User: The methionine that begins endoribonuclease MazF3 lies in the site covered by a 94-residue minibinder. How do the two proteins meet?

Target: MRPVHIAALDTPRPVLVLTRELVRPHLGSVTVAPITSTIRGLSTEVRVNRRNGLSGDSVVSCDNITTVPVAALGEQVGILLDHQESQLAEAIAMAFDLT

Starting binder: NRLLRLIAEMERIGDRIEEAESLREVARLSARYQRVGDRYYRLARRTGASYATKERLYRALRRYQRLMERAYGNSDDDAAWDRFIRFMVRMLSQ

Here is the predicted structure of the unmutated complex.
């Protein structure tokens, strides 16, 4: 299960943590995808909403995957749901030309 | 070990949720699942949990998530869903 946190990036914003659950406590940094309410309709986006713990309709942007210090992760507000996992895999594959 | 026994009970309740034939039965079993999970959470905060124990817990929680999505995917019961999300957030904070 992938947590959704508020992260202290350039501005505080929600992020999806991509780094595996069981290795995160052993790392100083984690890989994340930002979540934004700006929905562009791209194949590299995953739709997320209030059922994920967000305030409204948003997307996970797989074009903007980055690594941040663990200290930048604030409060967990939700999770990615199981049916969204295959959508995430496809969005990442598209973002990195993996076929 | 007490943590492993609590996880085993969560797994057994998950079996019953998978077999449930009504949303009312799922709701009853889910409330029980969350009570057992909260006992696990409180004990694990005090004693710590090994990597293997955490791995077994996370497998149980991933299964529980899939079962709840299957049962509540088209439900408009926002309160039940909010309780489920808050429970998952608590369990993942370990």
């Amino acid at each position: 299960m992938r947590p959704v946190h508020i992260a202290a990036l350039d501005t505080p914003r929600p992020v999806l943590v991509l780094t595996r659950e069981l290795v995160r406590p052993h790392l100083g940094s984690v890989t994340v995808a930002p979540i934004t309410s700006t929905i562009r309709g791209l194949s590299t986006e995953v739709r997320v909403n209030r059922r994920n713990g967000l305030s409204g309709d948003s997307v996970v942007s797989c074009d903007n995957i980055t690594t941040v210090p663990v200290a930048a992760l604030g409060e967990q507000v939700g999770i990615l749901l199981d049916h969204q996992e295959s959508q995430l895999a496809e969005a990442i594959a598209m973002a990195f030309d993996l076929t | 070990n007490r943590l492993l026994r609590l996880i085993a009970e969560m797994e057994r309740i998950g079996d019953r949720i998978e077999e449930a034939e009504s949303l009312r039965e799922v709701a009853r079993l889910s409330a029980r699942y969350q009570r057992v999970g909260d006992r696990y959470y409180r004990l694990a905060r005090r004693t710590g949990a090994s990597y293997a124990t955490k791995e077994r817990l996370y497998r149980a929680l991933r299964r529980y998530q899939r079962l709840m999505e299957r049962a509540y995917g088209n439900s408009d019961d926002d309160a039940a869903w909010d309780r489920f999300i808050r429970f998952m957030v608590r369990m993942l904070s370990q």

Model: The binder's helices 3 and 4 both touch that residue, target Met1. Helix 3 also reaches target Glu21, Leu22 and the stretch from Leu80 to His83, while helix 4 meets target Arg51, Leu81 and the region from Gln76 to Ile79. All structures and binding effects here are computed predictions, not measurements. Each mutant carries swaps in the binder and is compared with the current lead, initially the starting design.

User: What happens with Gln65→Trp and Arg66→Val, both in helix 3?

Model: The pair is predicted to weaken binding sharply. Gln65 rests against target Met1 and Leu81 and hydrogen-bonds to the Leu80 backbone, while Arg66 touches target Asp82. The mutant has no reliably modelled binding position. Tryptophan may be too bulky here, but the two effects cannot be separated.

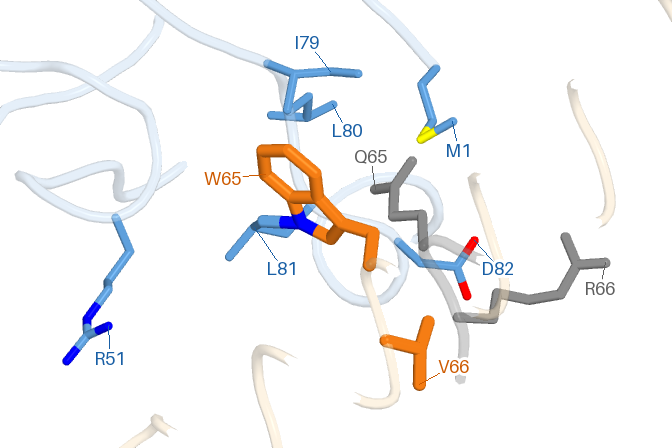
Gln65→Trp and Arg66→Val, with old side chains gray, new ones orange and target residues, including Met1, Leu81 and Asp82, blue. The close-ups each come from a single predicted structure, whose polar contacts are dashed; a bond that most other predictions lack is treated as absent in the text.

User: And Trp81→Glu in helix 4?

Model: It underperforms by a wide margin in silico. Trp81 lies against target Arg51 and Leu81 and donates a hydrogen bond to the Arg51 backbone. With glutamate, no dependable complex emerges, plausibly because a smaller, charged group cannot replace the broad ring.

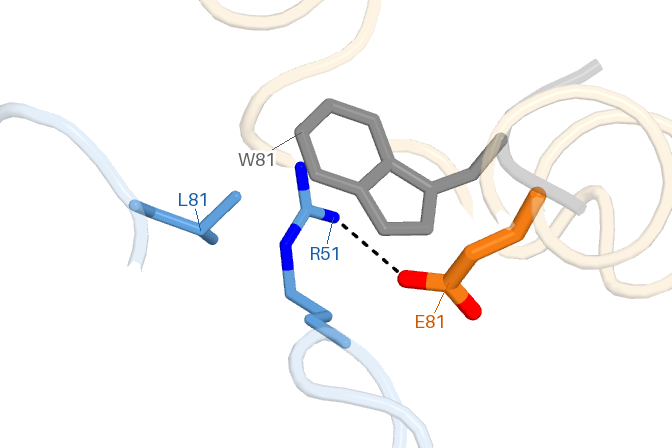
Trp81→Glu beside target Arg51 and Leu81.

User: What about Arg62→Thr with Glu69→Lys, along helix 3?

Model: This mutant is predicted to diminish binding. Thr62 loses arginine's salt bridge to target Glu21 and only grazes Met1. Glu69 nestles against target Leu81 and Asp82 and hydrogen-bonds to Asp82 and His83, whereas lysine merely leans on His83. Either loss could be responsible.

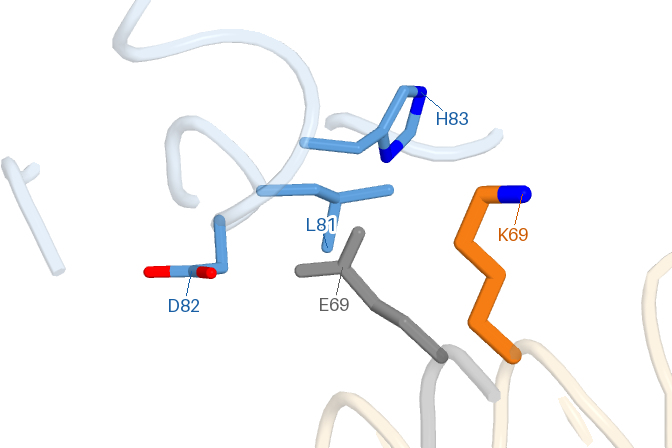
Glu69→Lys near target Leu81, Asp82 and His83.

User: How does Ile85→Phe in helix 4 fare?

Model: It underperforms the current lead in silico. Isoleucine touches target Ile79, and phenylalanine adds Asn52, Gly53 and Gly78. However, binder Gln65 loses contact with target Leu81, and binder Val89 with target Gly78, suggesting that the ring makes room at its neighbours' expense.

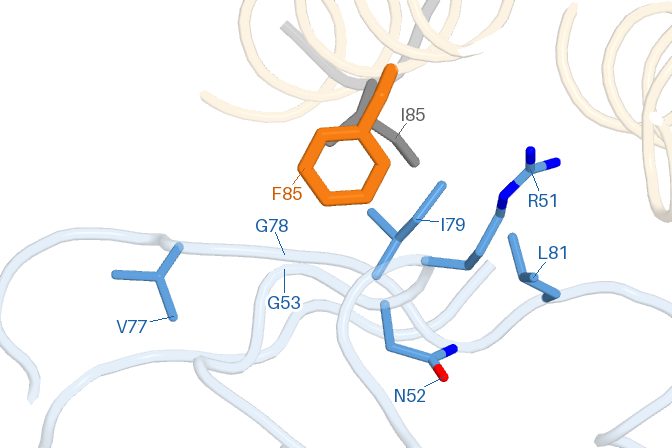
Ile85→Phe among target Asn52, Gly53, Gly78 and Ile79.

User: And Gln65→Ile together with Trp81→Gln?

Model: Binding is predicted to weaken greatly. The mutant cannot be placed on the target with confidence, so its contacts are unknown. Removing tryptophan from target Arg51 and Leu81 could be enough, judging by Trp81→Glu, which leaves isoleucine's own effect unclear.

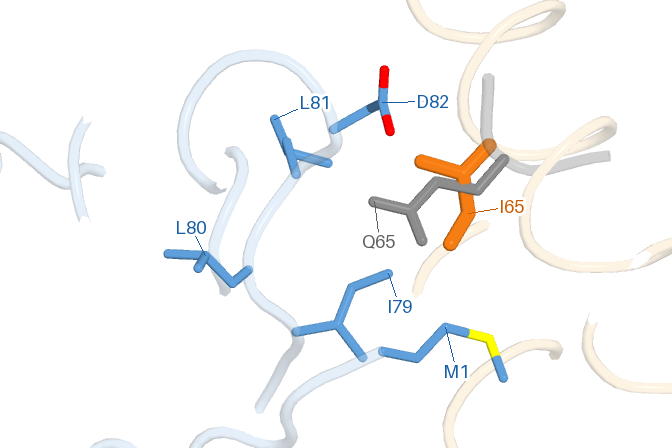
Gln65→Ile near target Met1, Ile79 and Leu81.

User: What does Gln65→Leu do alone?

Model: It is predicted to strengthen binding, and this mutant becomes the current lead. Leucine gives up the hydrogen bond to the target's Leu80 backbone, keeps Met1 and Leu81, and adds Ile79 and Asp82. This largely nonpolar patch seems to reward hydrophobic coverage more than that polar link.

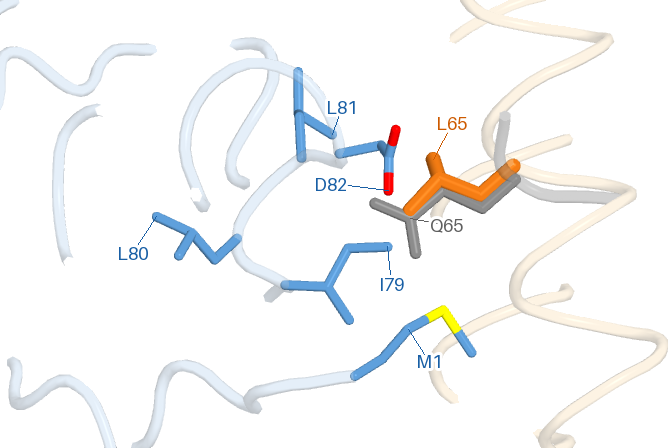
Gln65→Leu with target Met1 and Ile79 through Asp82.

User: What about Leu61→Arg in helix 3 plus Met88→Leu in helix 4?

Model: In silico, the combination underperforms. Arg61 still touches target Met1 and gains a salt bridge to Glu21. Met88 spans target Met1 and Ile79, but the shorter leucine reaches only Ile79. Thinner packing or a charge beside Met1 might outweigh the new bridge.

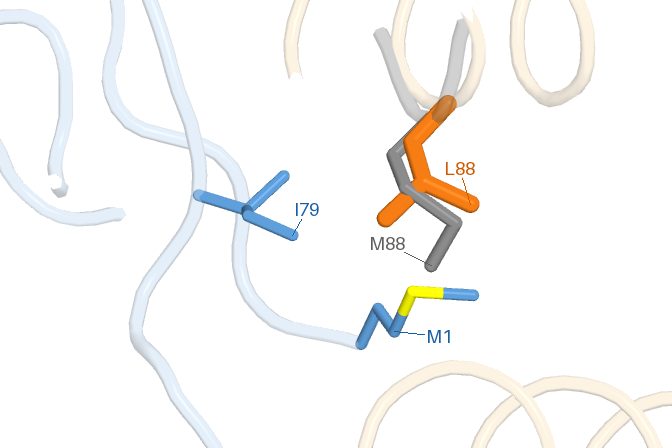
Met88→Leu beside target Met1 and Ile79.

User: And Ala71→Trp in helix 3?

Model: Predicted binding is essentially unchanged, so alanine stays. Neither side chain makes lasting contact with the target, which probably explains why the extra bulk matters so little.

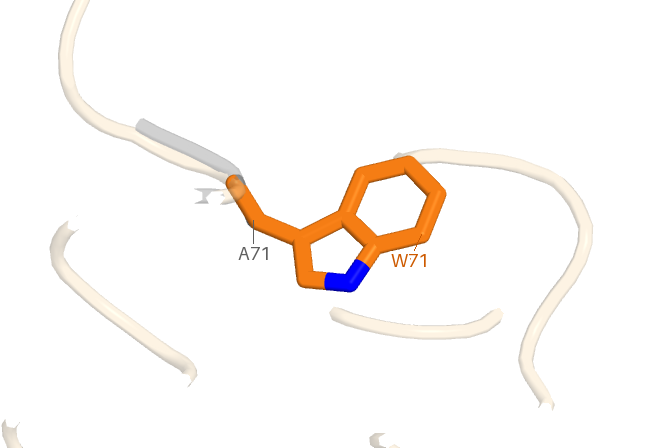
Ala71→Trp, with no target residue close enough to draw.

User: How does Trp81→Tyr compare?

Model: It is predicted to diminish binding severely. Tyrosine keeps both the packing and the backbone hydrogen bond at target Arg51, but misses Leu81. Binder Glu69 and Val89 also lose packing against target Asp82 and Gly78, respectively. An aromatic hydrogen-bond donor is apparently not sufficient.

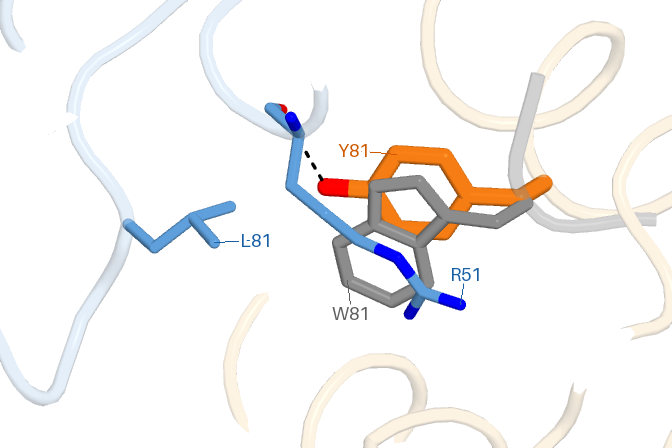
Trp81→Tyr next to target Arg51 and Leu81.

User: And Trp81→Met?

Model: This mutant underperforms in silico. Methionine touches target Arg51 but loses the hydrogen bond and the Leu81 contact. Like tyrosine, it fails to span both target residues, which may be tryptophan's advantage. The contacts do not explain why tyrosine costs more.

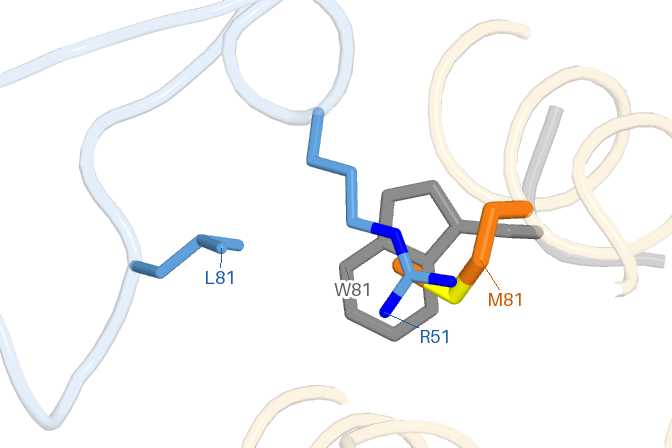
Trp81→Met with target Arg51 and Leu81.

User: What comes of Glu55→Val in helix 3 with Ile85→Leu?

Model: Together they are predicted to boost binding, and both enter the current lead. Val55 only brushes target Leu22, which glutamate rests against, while Leu85 keeps target Ile79 and adds Gly78. The backbone of binder Ser75 also gains a hydrogen bond to target Arg51. Leucine's different branching may fit better, and valine removes a charge beside a nonpolar residue, but neither swap can be credited alone.

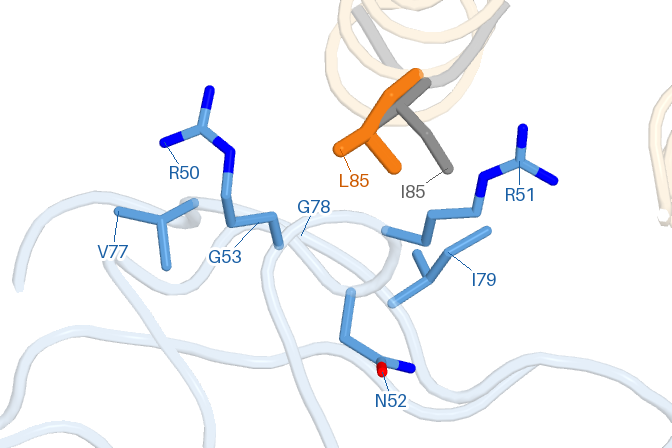
Ile85→Leu near target Arg51, Gly78 and Ile79.

User: What about Val89→Gln in helix 4?

Model: The swap is predicted to weaken binding substantially. Valine sits against target Gln76 and Gly78. Glutamine keeps Gln76 and hydrogen-bonds to the target's Val77 backbone, but leaves Gly78. A compact nonpolar group probably suits the surface over that glycine better than a long polar one.

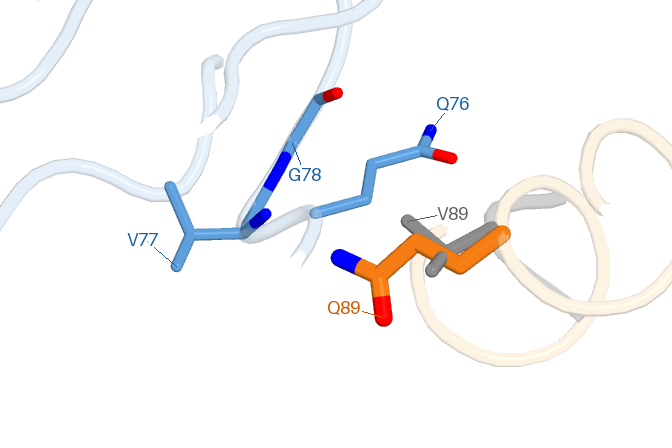
Val89→Gln alongside target Gln76, Val77 and Gly78.

User: And Gly73→Ala, in the loop between helices 3 and 4?

Model: It ties with the current lead in silico and is not kept. Both residues only skim target Arg51, so the added methyl group seems to have little to engage.

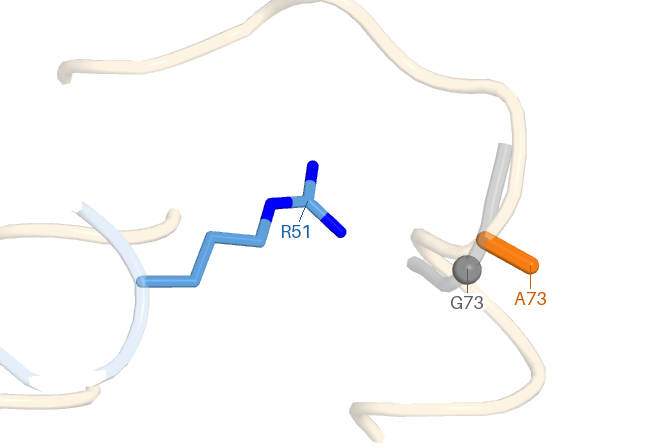
Gly73→Ala near target Arg51.

User: What does Glu69→Gln do?

Model: It is predicted to diminish binding. Glutamine preserves the packing against target Leu81 and Asp82 and the hydrogen bonds to the Asp82 backbone and His83, and even removes a like-charge pairing with Asp82. The contacts alone therefore do not explain the result, though a charged carboxylate may accept stronger hydrogen bonds.

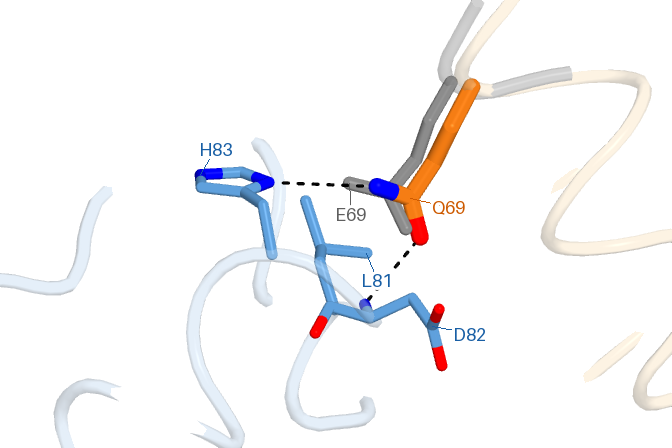
Glu69→Gln beside target Leu81, Asp82 and His83.

User: How about Leu65→Phe?

Model: Modelled binding stays about level, and leucine remains. Phenylalanine keeps target Met1, Ile79 and Leu81 while trading Asp82 for Leu80. Elsewhere, binder Tyr58 gains a hydrogen bond to target Glu21, and binder Val89 loses target Gly78. The patch appears to accept either hydrophobic shape.

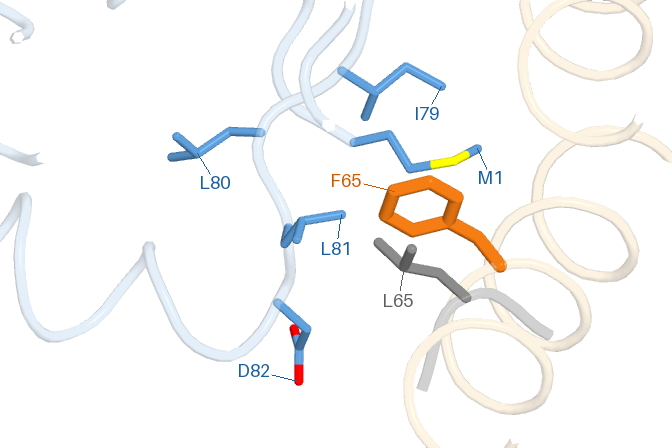
Leu65→Phe among target Met1, Ile79, Leu80 and Leu81.

User: And Leu92→Met, near the end of helix 4?

Model: This mutant outperforms the current lead in silico and replaces it. Leucine touches only target Met1, whereas the longer, flexible methionine also reaches Pro3 and Ile79, probably filling out the hydrophobic cluster. In helix 3, Lys54 and Tyr58 gain contact with target Leu22 and Arg62 regains its salt bridge to target Glu21, although Tyr58 loses a hydrogen bond to the Met1 backbone.

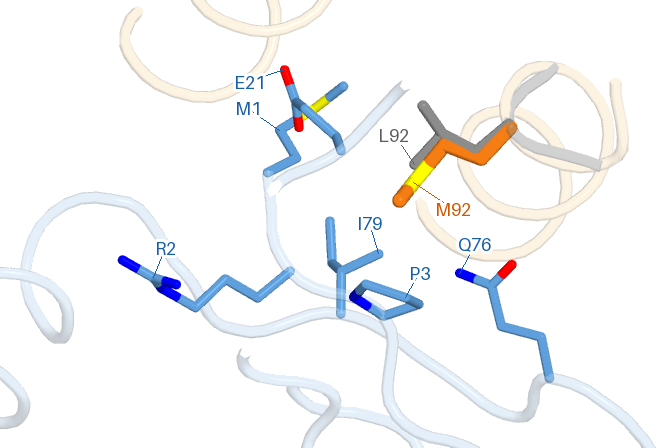
Leu92→Met with target Met1, Pro3 and Ile79.

User: What about Val55→Lys with Arg62→Lys?

Model: The prediction shows no real change, and neither swap is carried forward. Lys55 lies against target Leu22 as valine now does, while Lys62 preserves arginine's contact with target Met1 and its salt bridge to Glu21. Lysine's hydrocarbon stem and positive tip seem able to cover both roles.

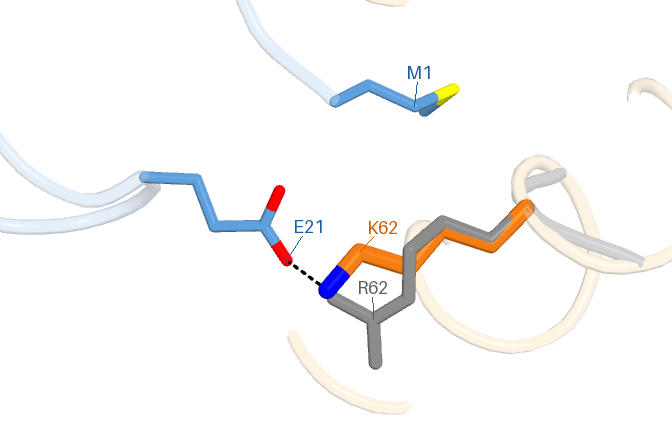
Arg62→Lys beside target Met1 and Glu21.

User: How does Gly73→Glu fare?

Model: It roughly matches the current lead in silico, so glycine stays. Like glycine, glutamate hardly reaches target Arg51, and no salt bridge forms. Binder Lys54 loses target Leu22 and binder Arg62 its bridge to target Glu21, without evident cost.

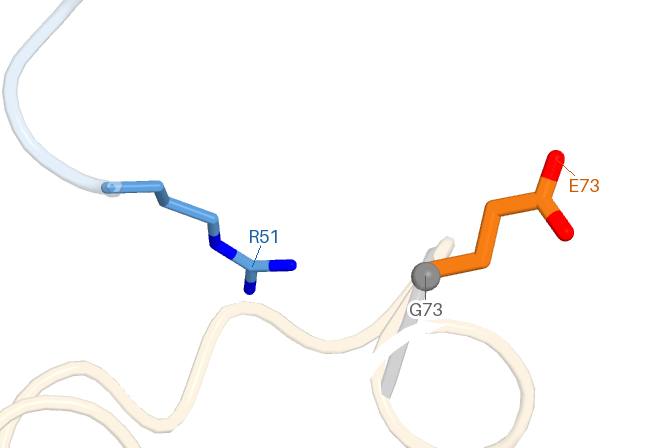
Gly73→Glu close to target Arg51.

User: And Gly73→Pro?

Model: Predicted binding holds steady, and the current lead stands. Proline also just grazes target Arg51, whose hydrogen bond to the binder's loop backbone shifts from Ser75 to Asn74. Binder Arg62 again loses its salt bridge. This peripheral position appears to tolerate very different residues.

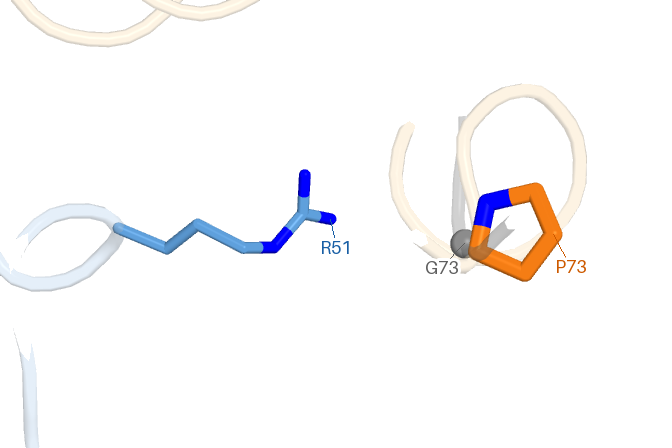
Gly73→Pro next to target Arg51.

User: Which design comes out best overall?

Model: The mutant carrying Glu55→Val, Gln65→Leu, Ile85→Leu and Leu92→Met far outperforms the start in silico, with a confidently predicted interface.

Final binder: NRLLRLIAEMERIGDRIEEAESLREVARLSARYQRVGDRYYRLARRTGASYATKVRLYRALRRYLRLMERAYGNSDDDAAWDRFLRFMVRMMSQ

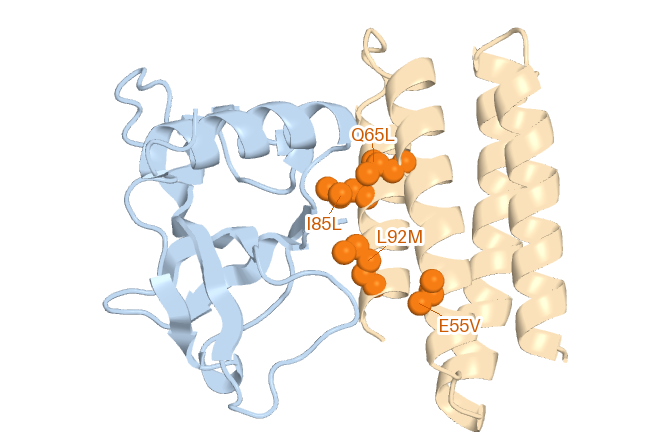
The whole final complex, with the target pale blue, the binder pale orange and side chains that differ from the start as orange spheres.

User: What does this target want from a binder?

Model: The predictions favor well-fitted hydrophobic cover over target Met1, Pro3, Ile79 and Leu81. On the binder, that means leucine or phenylalanine at 65 and methionine at 92, alongside Leu61, Leu85 and Met88, although the evidence for those three comes from paired swaps. They also favor tryptophan at 81 to span target Arg51 and Leu81, compact valine at 89 over target Gly78, and glutamate at 69 to hydrogen-bond with the target's Asp82 backbone and His83.

Binder positions 71 and 73 tolerate the swaps tried, and either arginine or lysine at 62 can pair with target Glu21, though that bridge appears dispensable. The predictions argue against smaller residues at 81, phenylalanine at 85, and glutamine at 69 or 89. An added hydrogen bond or salt bridge is no assurance of better predicted binding when nonpolar packing is lost along with it.